# Substitutions in a nanobody against a Methanohalobium OB-fold protein

The target is a nucleic acid binding OB-fold protein (tRNA/helicase-type) from Methanohalobium, or possibly one domain of it.

Target sequence: MAFSLALISYSLFSIDDESGYVVGNVTAVNEKGDKFAVTIEDAEGYYEDEIGNQAGFGVENFTIVETEIVMGKKLKVTYTEIDGKVSAIRIEKYGN

Starting nanobody, numbered sequentially along the chain: QVQLQESGGGLVQPGGSLRLSCAASGFTSNIKTMGWFRQAPGKEREFVAASNTRSGITNYADSVKGRFTISTDNAKNTVYLQMNSLNSGDTAVYYCAASSLAYFGGGDEEFYDYWGQGTQVTVSS

Folding the sequences together gives this model.
Amino acid sequence: MAFSLALISYSLFSIDDESGYVVGNVTAVNEKGDKFAVTIEDAEGYYEDEIGNQAGFGVENFTIVETEIVMGKKLKVTYTEIDGKVSAIRIEKYGN
Amino acid sequence: QVQLQESGGGLVQPGGSLRLSCAASGFTSNIKTMGWFRQAPGKEREFVAASNTRSGITNYADSVKGRFTISTDNAKNTVYLQMNSLNSGDTAVYYCAASSLAYFGGGDEEFYDYWGQGTQVTVSS
């Protein structure tokens, strides 16, 4: 666990190497507020051809949250995959 | 509006194999991810494997990598779990699950909208 966390930390700091992004409107937020889904309007990364479908993300201790995650808001979500789970690295408002 | 039906569970000796099936019926066109979870007595339900139905990208729990294989037959709306080299730690009720989300890694049960009733797998000598 400790070595795995350190390796994960290095991967998080190298966003351009293993990350992508999704732009889209929030379609679901769980009760705890640590998981959400968006309809994909634009994407870069592993699933860039999933436009029109939905993506789900976890909000982690390392996530930089720059804006509220609320129904209908358009976000840019920068993400990485850790242990089979897709986690947000940075969540920002898309557009002005 | 989606029903999932597991089959193929049963009793098997250590080192043996089983193949689980899960057939989806109803309004299945919105299913983008299918997965398998399991729950042993007295334990929390845990992720086993998942597959994106369009891309075929798969994910596995570490405890089953190299022994279990998830596959899909989209023409039949069916997902399979081939389980090899079974041991007593694999004894559990196995659940099929489906999600309308195409992308979330597959391992978080909270993103699954539909669940089967479960099928018992027992590994006993």

All structures and outcomes are computed rather than measured, with each change in binding reflecting how a structure prediction model rates that mutant's interface.

## CDR3 and the target's strands

The first mutant combines E110R and F111G in CDR3. In the starting template, Glu110 hydrogen-bonds to target Asn30 and touches Lys35, while Phe111 rests on target Lys35, Gly56 and Phe57. The pair is expected to hurt greatly. No reliable binding position emerges, and either the reversed charge or the missing ring could be responsible.

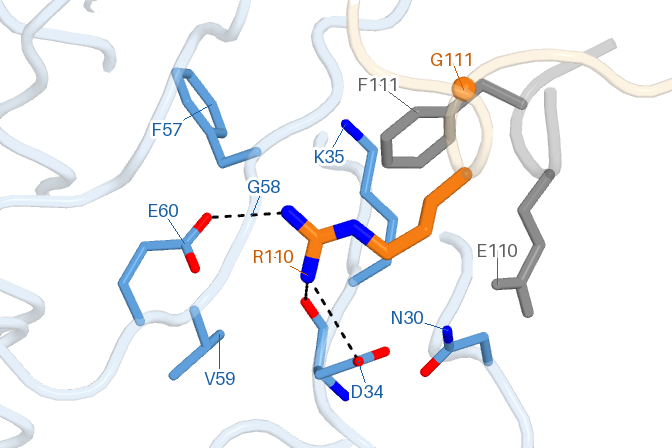
E110R and F111G near target Asn30, Lys35 and Phe57, with old side chains gray, new ones orange and target residues blue. Only one of the repeated predictions is pictured each time, with dashes for its possible hydrogen bonds; the text counts only contacts that most of the models share.

F104R and G106T alter a phenylalanine lying against target Gly56 and a glycine that grazes target Gly84. This mutant comes out behind in the prediction. Its placement is uncertain, so contacts cannot explain the loss.

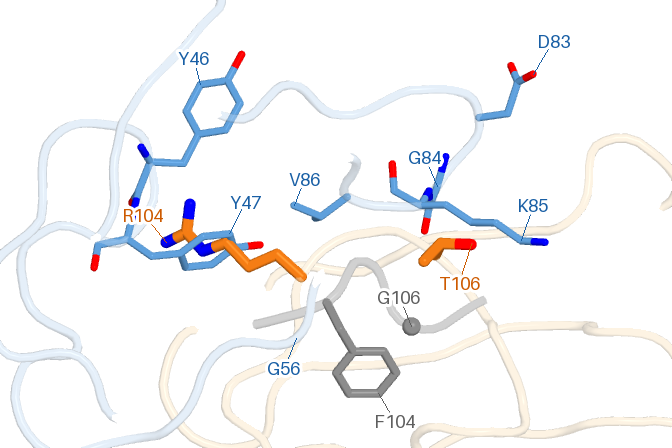
F104R and G106T laid onto the template's pose, near target Tyr47, Gly56 and Gly84.

Y103D replaces a tyrosine that contacts target Tyr47 and Val86 and pairs its backbone with Gly56. The prediction puts it far behind. No dependable complex forms, plausibly because a short, charged side chain suits this largely nonpolar patch poorly.

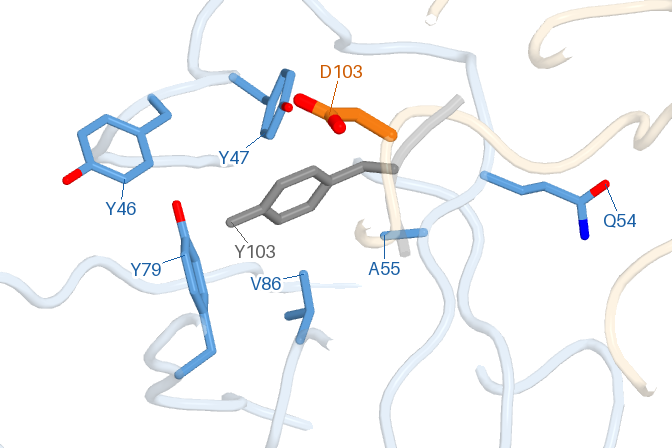
Y103D laid onto the template's pose, beside target Tyr47 and Val86.

A102V and Y103L change the same tyrosine along with Ala102, which touches target Glu50 and shares a backbone hydrogen bond with Gln54. Together they are expected to help, and this mutant becomes the template. Val102 keeps those contacts and also reaches target Tyr46, Tyr47 and Asn53, while Leu103 lies on Gly56. Binder Phe104 gains a backbone hydrogen bond to target Tyr47. The larger valine may fill the site better, although neither substitution is tested alone.

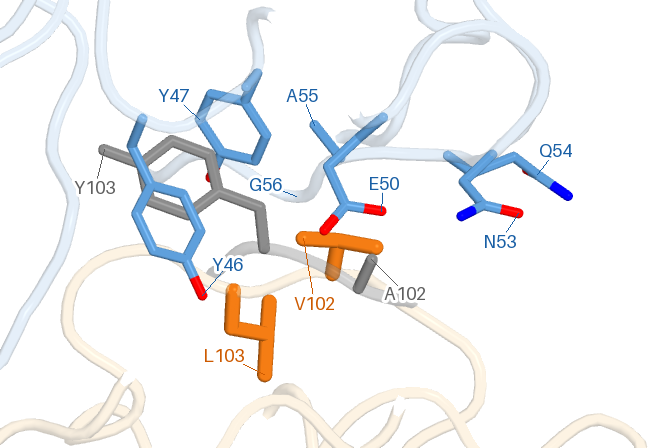
A102V and Y103L among target Tyr46, Tyr47, Glu50, Gln54 and Gly56.

V102A reverts that valine, and G105R replaces a glycine in slight contact with target Glu81 and Gly84. The combination falls behind in the prediction. Arg105 forms salt bridges with target Glu18 and Glu81, but Ala102 no longer reaches the tyrosines, and binder Gly106 loses its backbone bond to target Gly84. The new charge pairs apparently do not repay these losses.

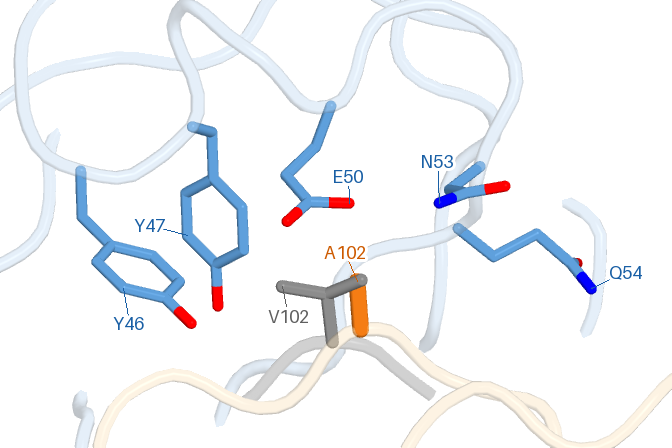
V102A beside target Tyr46, Tyr47, Glu50 and Asn53.

D108N neutralizes an aspartate that touches target Lys35 and Lys85 and forms a salt bridge with the former. It is expected to hurt severely. The nanobody cannot be placed with confidence, and since asparagine is nearly the same size, the lost charge is the likely cause.

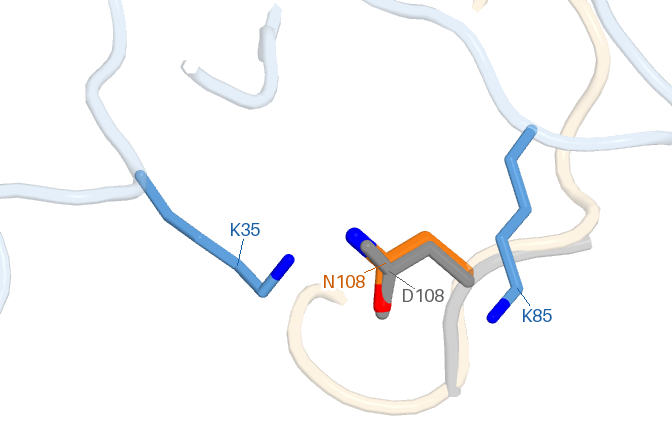
D108N laid onto the template's pose, with target Lys35 and Lys85.

## The patch around target Tyr46 and Tyr47

F104I replaces a ring that now sits among target Ser19, Tyr46, Tyr47, Tyr79, Glu81 and Val86. The mutant comes out about level in the prediction, and the template keeps Phe104. Ile104 retains most of these neighbors, suggesting that hydrophobic bulk matters more here than aromaticity.

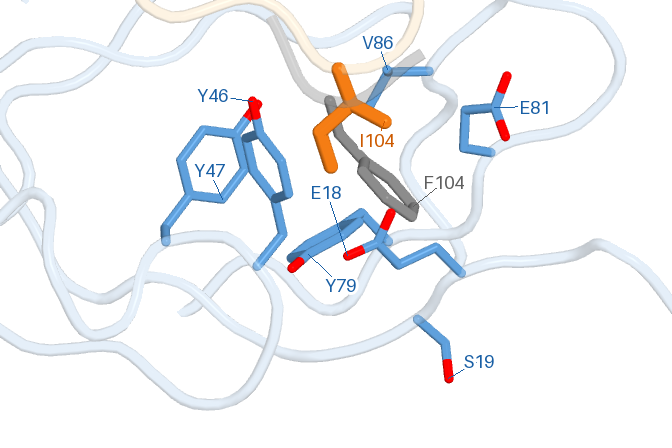
F104I among target Tyr46, Tyr47, Tyr79 and Val86.

F104W enlarges the same ring, while I57G removes a CDR2 side chain resting on target Tyr46. This pairing is expected to hurt. Trp104 hydrogen-bonds to the backbone of target Tyr46 but packs against only Tyr46 and Tyr47, and Gly57 makes no lasting contact. Either a poorly fitting indole or the missing isoleucine could account for the result.

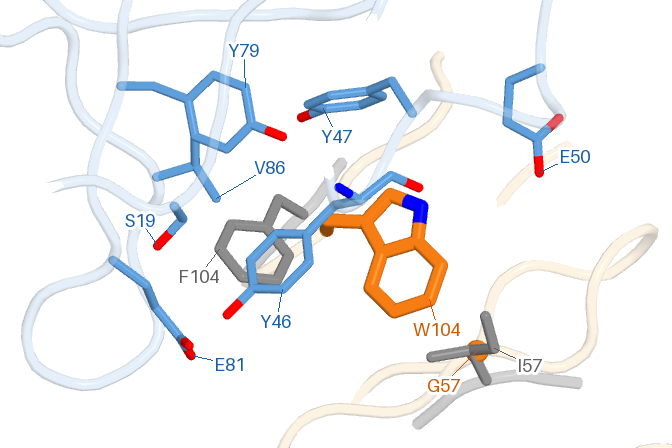
F104W and I57G near target Tyr46, Tyr47 and Tyr79.

## The strand face around target Gln54 and Gly56

F111P exchanges the ring covering target Lys35, Gly56 and Phe57 for proline. In the prediction it lands far behind. Pro111 holds no stable contact and the nanobody shifts, which suggests that the phenylalanine anchors this end of CDR3.

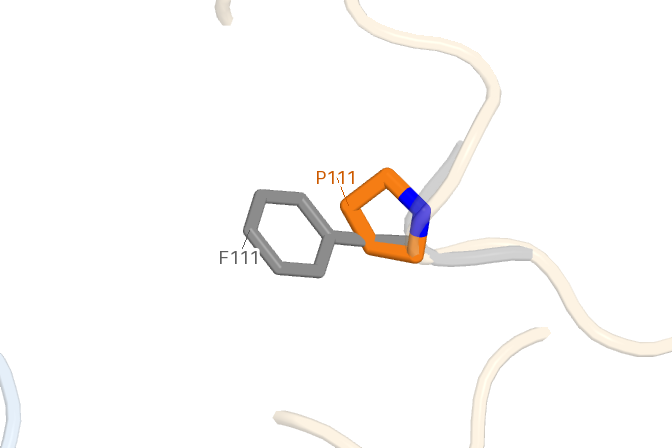
F111P, with the template laid onto the mutant's pose.

L101P alters a leucine that lies against target Ala37 and Gln54. The substitution is expected to hurt badly. The modelled placement becomes unreliable, perhaps because proline both removes packing and distorts the backbone beside binder Val102, which pairs with the target's strand.

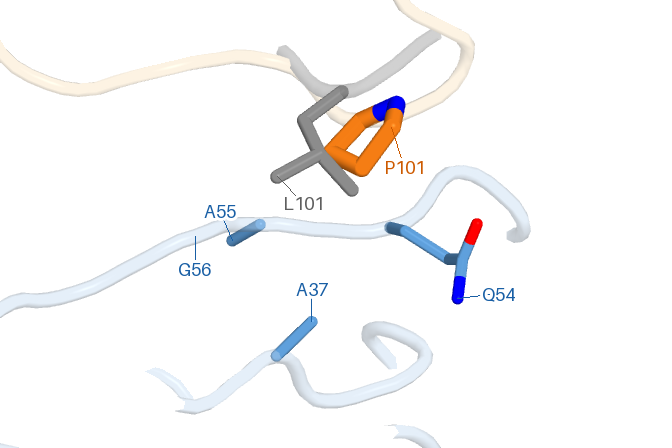
L101P beside target Ala37 and Gln54.

## The tyrosine patch and the loop at target Gly84

F104E puts a carboxylate where the ring meets the target's tyrosines, Glu81 and Val86. It comes out far behind in the prediction. No convincing arrangement is found, probably because burying a negative charge near target Glu81 is costly.

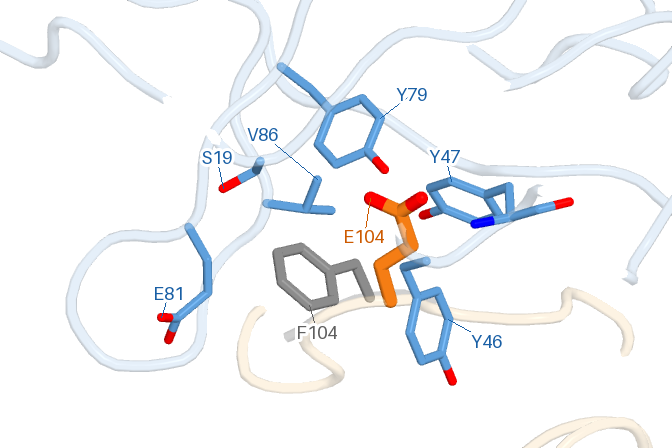
F104E laid onto the template's pose, among target Tyr47, Tyr79, Glu81 and Val86.

R54G removes a CDR2 arginine that bonds to the backbone of target Asp49 and forms a salt bridge with Glu50. It comes with G107Y, at a glycine whose backbone bonds to target Gly84. The two are expected to hurt. Tyr107 leans on target Lys85, but Gly54 has no steady partner, and binder Asn52 and Ile57 also lose contacts. A loosened CDR2 may be the cause.

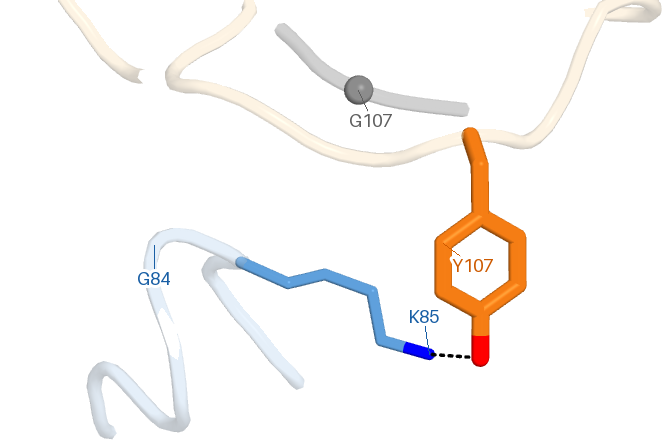
G107Y next to target Gly84 and Lys85.

F104S trades the ring in the target's tyrosine patch for a small polar group. The prediction leaves this mutant far behind. Ser104 touches only target Val86, consistent with a site that needs a sizeable nonpolar occupant.

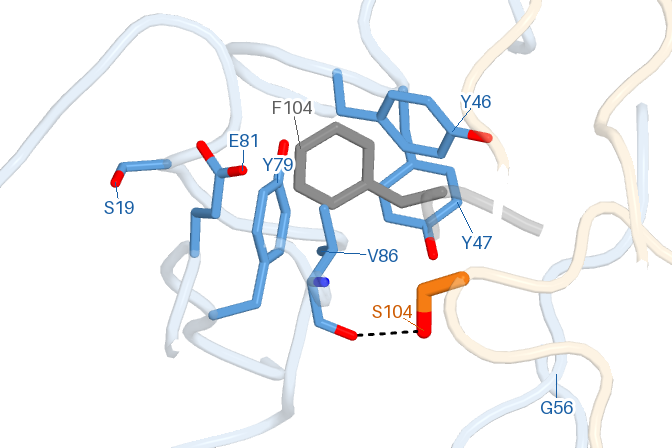
F104S among target Tyr46, Tyr47, Tyr79 and Val86.

G105L adds a side chain where glycine just brushes target Glu81 and Gly84. It is expected to hurt greatly. Leu105 packs against both, yet binder Gly106 loses its bond to target Gly84, and binder Asp108 its packing on target Lys35. Bulk here seems to displace the neighboring loop.

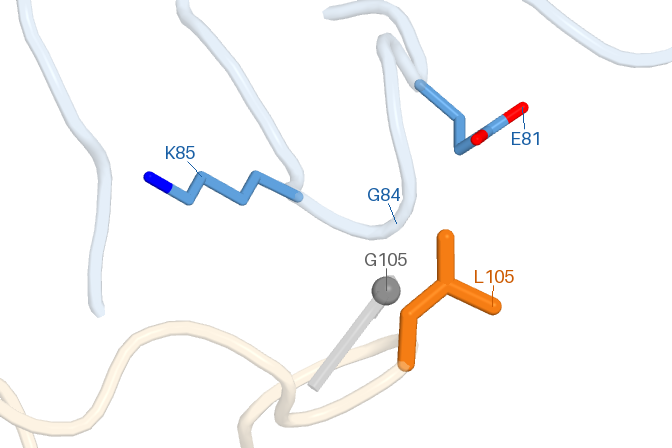
G105L beside target Glu81, Gly84 and Lys85.

G107D and D108H change the glycine bonded to target Gly84 and the aspartate touching target Lys35 and Lys85. The mutant trails far behind in the prediction. Its position is unresolved, suggesting that an acid at 107 cannot stand in for Asp108, though losing the glycine may also matter.

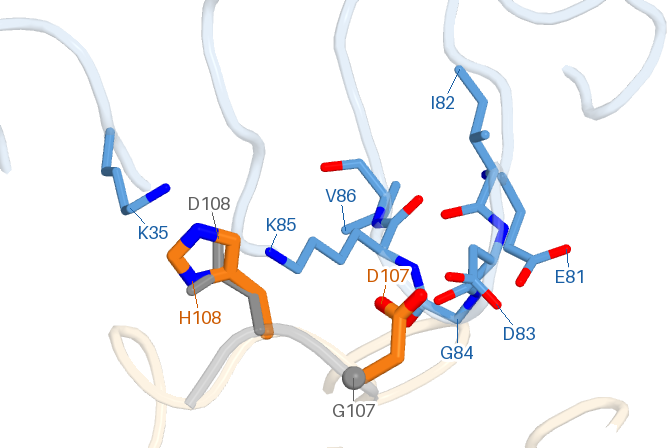
G107D and D108H laid onto the template's pose, near target Lys35, Gly84 and Lys85.

## The CDR3 tip and its flanks

L101Y sets an aromatic ring where leucine meets target Ala37 and Gln54. This is expected to hurt severely. No trustworthy pose results, and the tyrosine may simply be too large for the space.

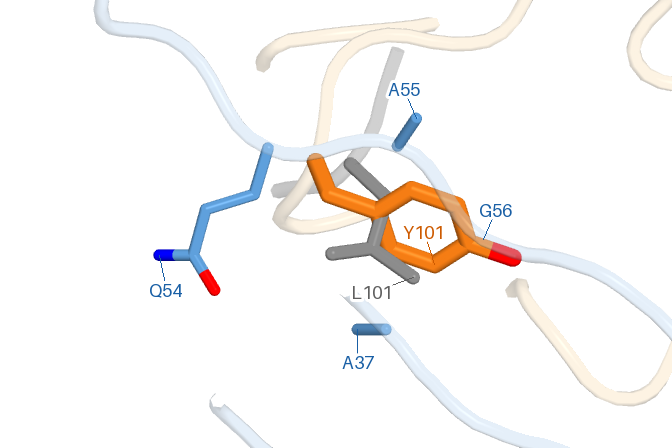
L101Y laid onto the template's pose, beside target Ala37 and Gln54.

G106P replaces a glycine whose backbone hydrogen-bonds to that of target Gly84. It comes out far ahead in the prediction and is carried into the template. Pro106 gives up that bond and only skims target Gly56 and Val86. Meanwhile, binder Val102 trades packing on target Tyr46 and Asn53 for Ile40 and Gln54, and binder Arg54 settles against target Asp49. With so little direct contact, proline probably acts by holding the loop in a favorable shape.

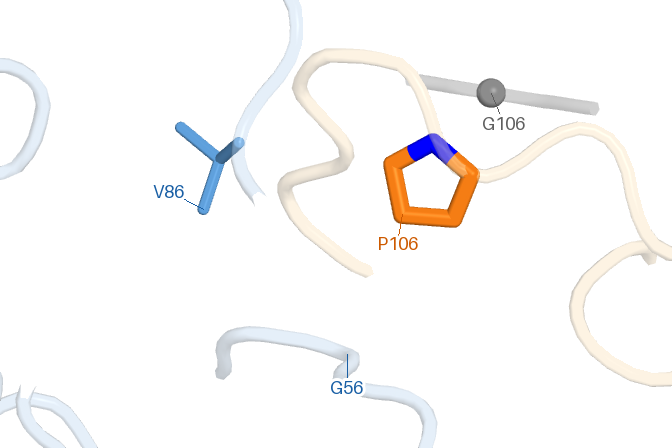
G106P near target Gly56 and Val86, with the previous template laid onto the new pose.

E110R, now on its own, reverses the charge of a glutamate that hydrogen-bonds to target Asn30 and pairs with Lys35, but also lies near the like-charged Asp34. The change is expected to hurt greatly. Arg110 forms a salt bridge with target Asp34 and still touches Lys35, but the Asn30 bond and the Lys35 salt bridge disappear, and CDR2 contacts rearrange. Complementing the lysine appears to matter more than relieving repulsion from the aspartate.

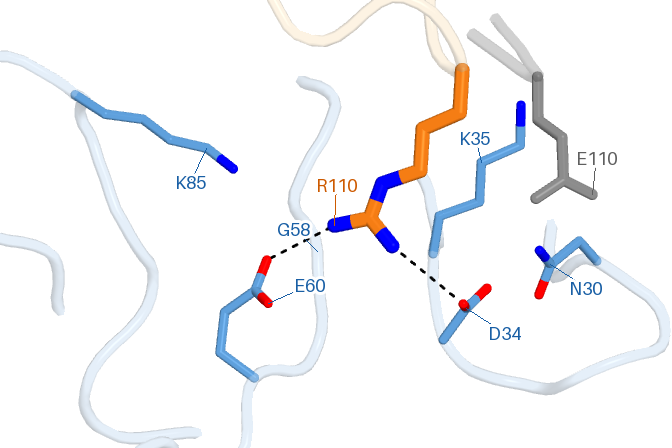
E110R among target Asn30, Asp34 and Lys35.

## The interface as a whole

The best design carries A102V, Y103L and G106P, and comes out far ahead of the starting nanobody in the prediction, with a confidently modelled interface.

Final sequence: QVQLQESGGGLVQPGGSLRLSCAASGFTSNIKTMGWFRQAPGKEREFVAASNTRSGITNYADSVKGRFTISTDNAKNTVYLQMNSLNSGDTAVYYCAASSLVLFGPGDEEFYDYWGQGTQVTVSS

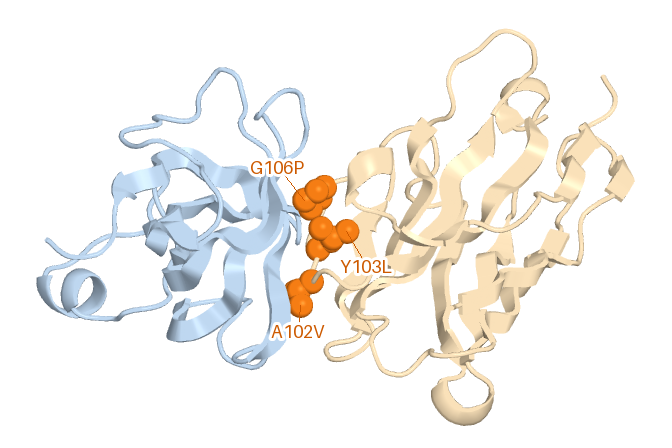
The final complex, with the target pale blue, the binder pale orange and the side chains of A102V, Y103L and G106P as orange spheres.

The predictions favor a binder whose CDR3 pairs its backbone with the target's strands, through Val102 to target Gln54 and Gly56 and through Phe104 to target Val86. Around these bonds they favor nonpolar side chains of fitting size: leucine at 101, valine and leucine together at 102 and 103, phenylalanine or isoleucine at 104, and phenylalanine at 111. The loop fares best with glycine at 105 and proline at 106, followed by acids at 108 and 110 facing target Lys35. In CDR2, Arg54 and Ile57 appear worth keeping, although each is changed only alongside another substitution.

The same predictions argue against acids at 103 or 104, a small polar residue at 104, bulk at 105, tyrosine at 101, proline at 101 or 111, and loss of the negative charge at 108 or its reversal at 110.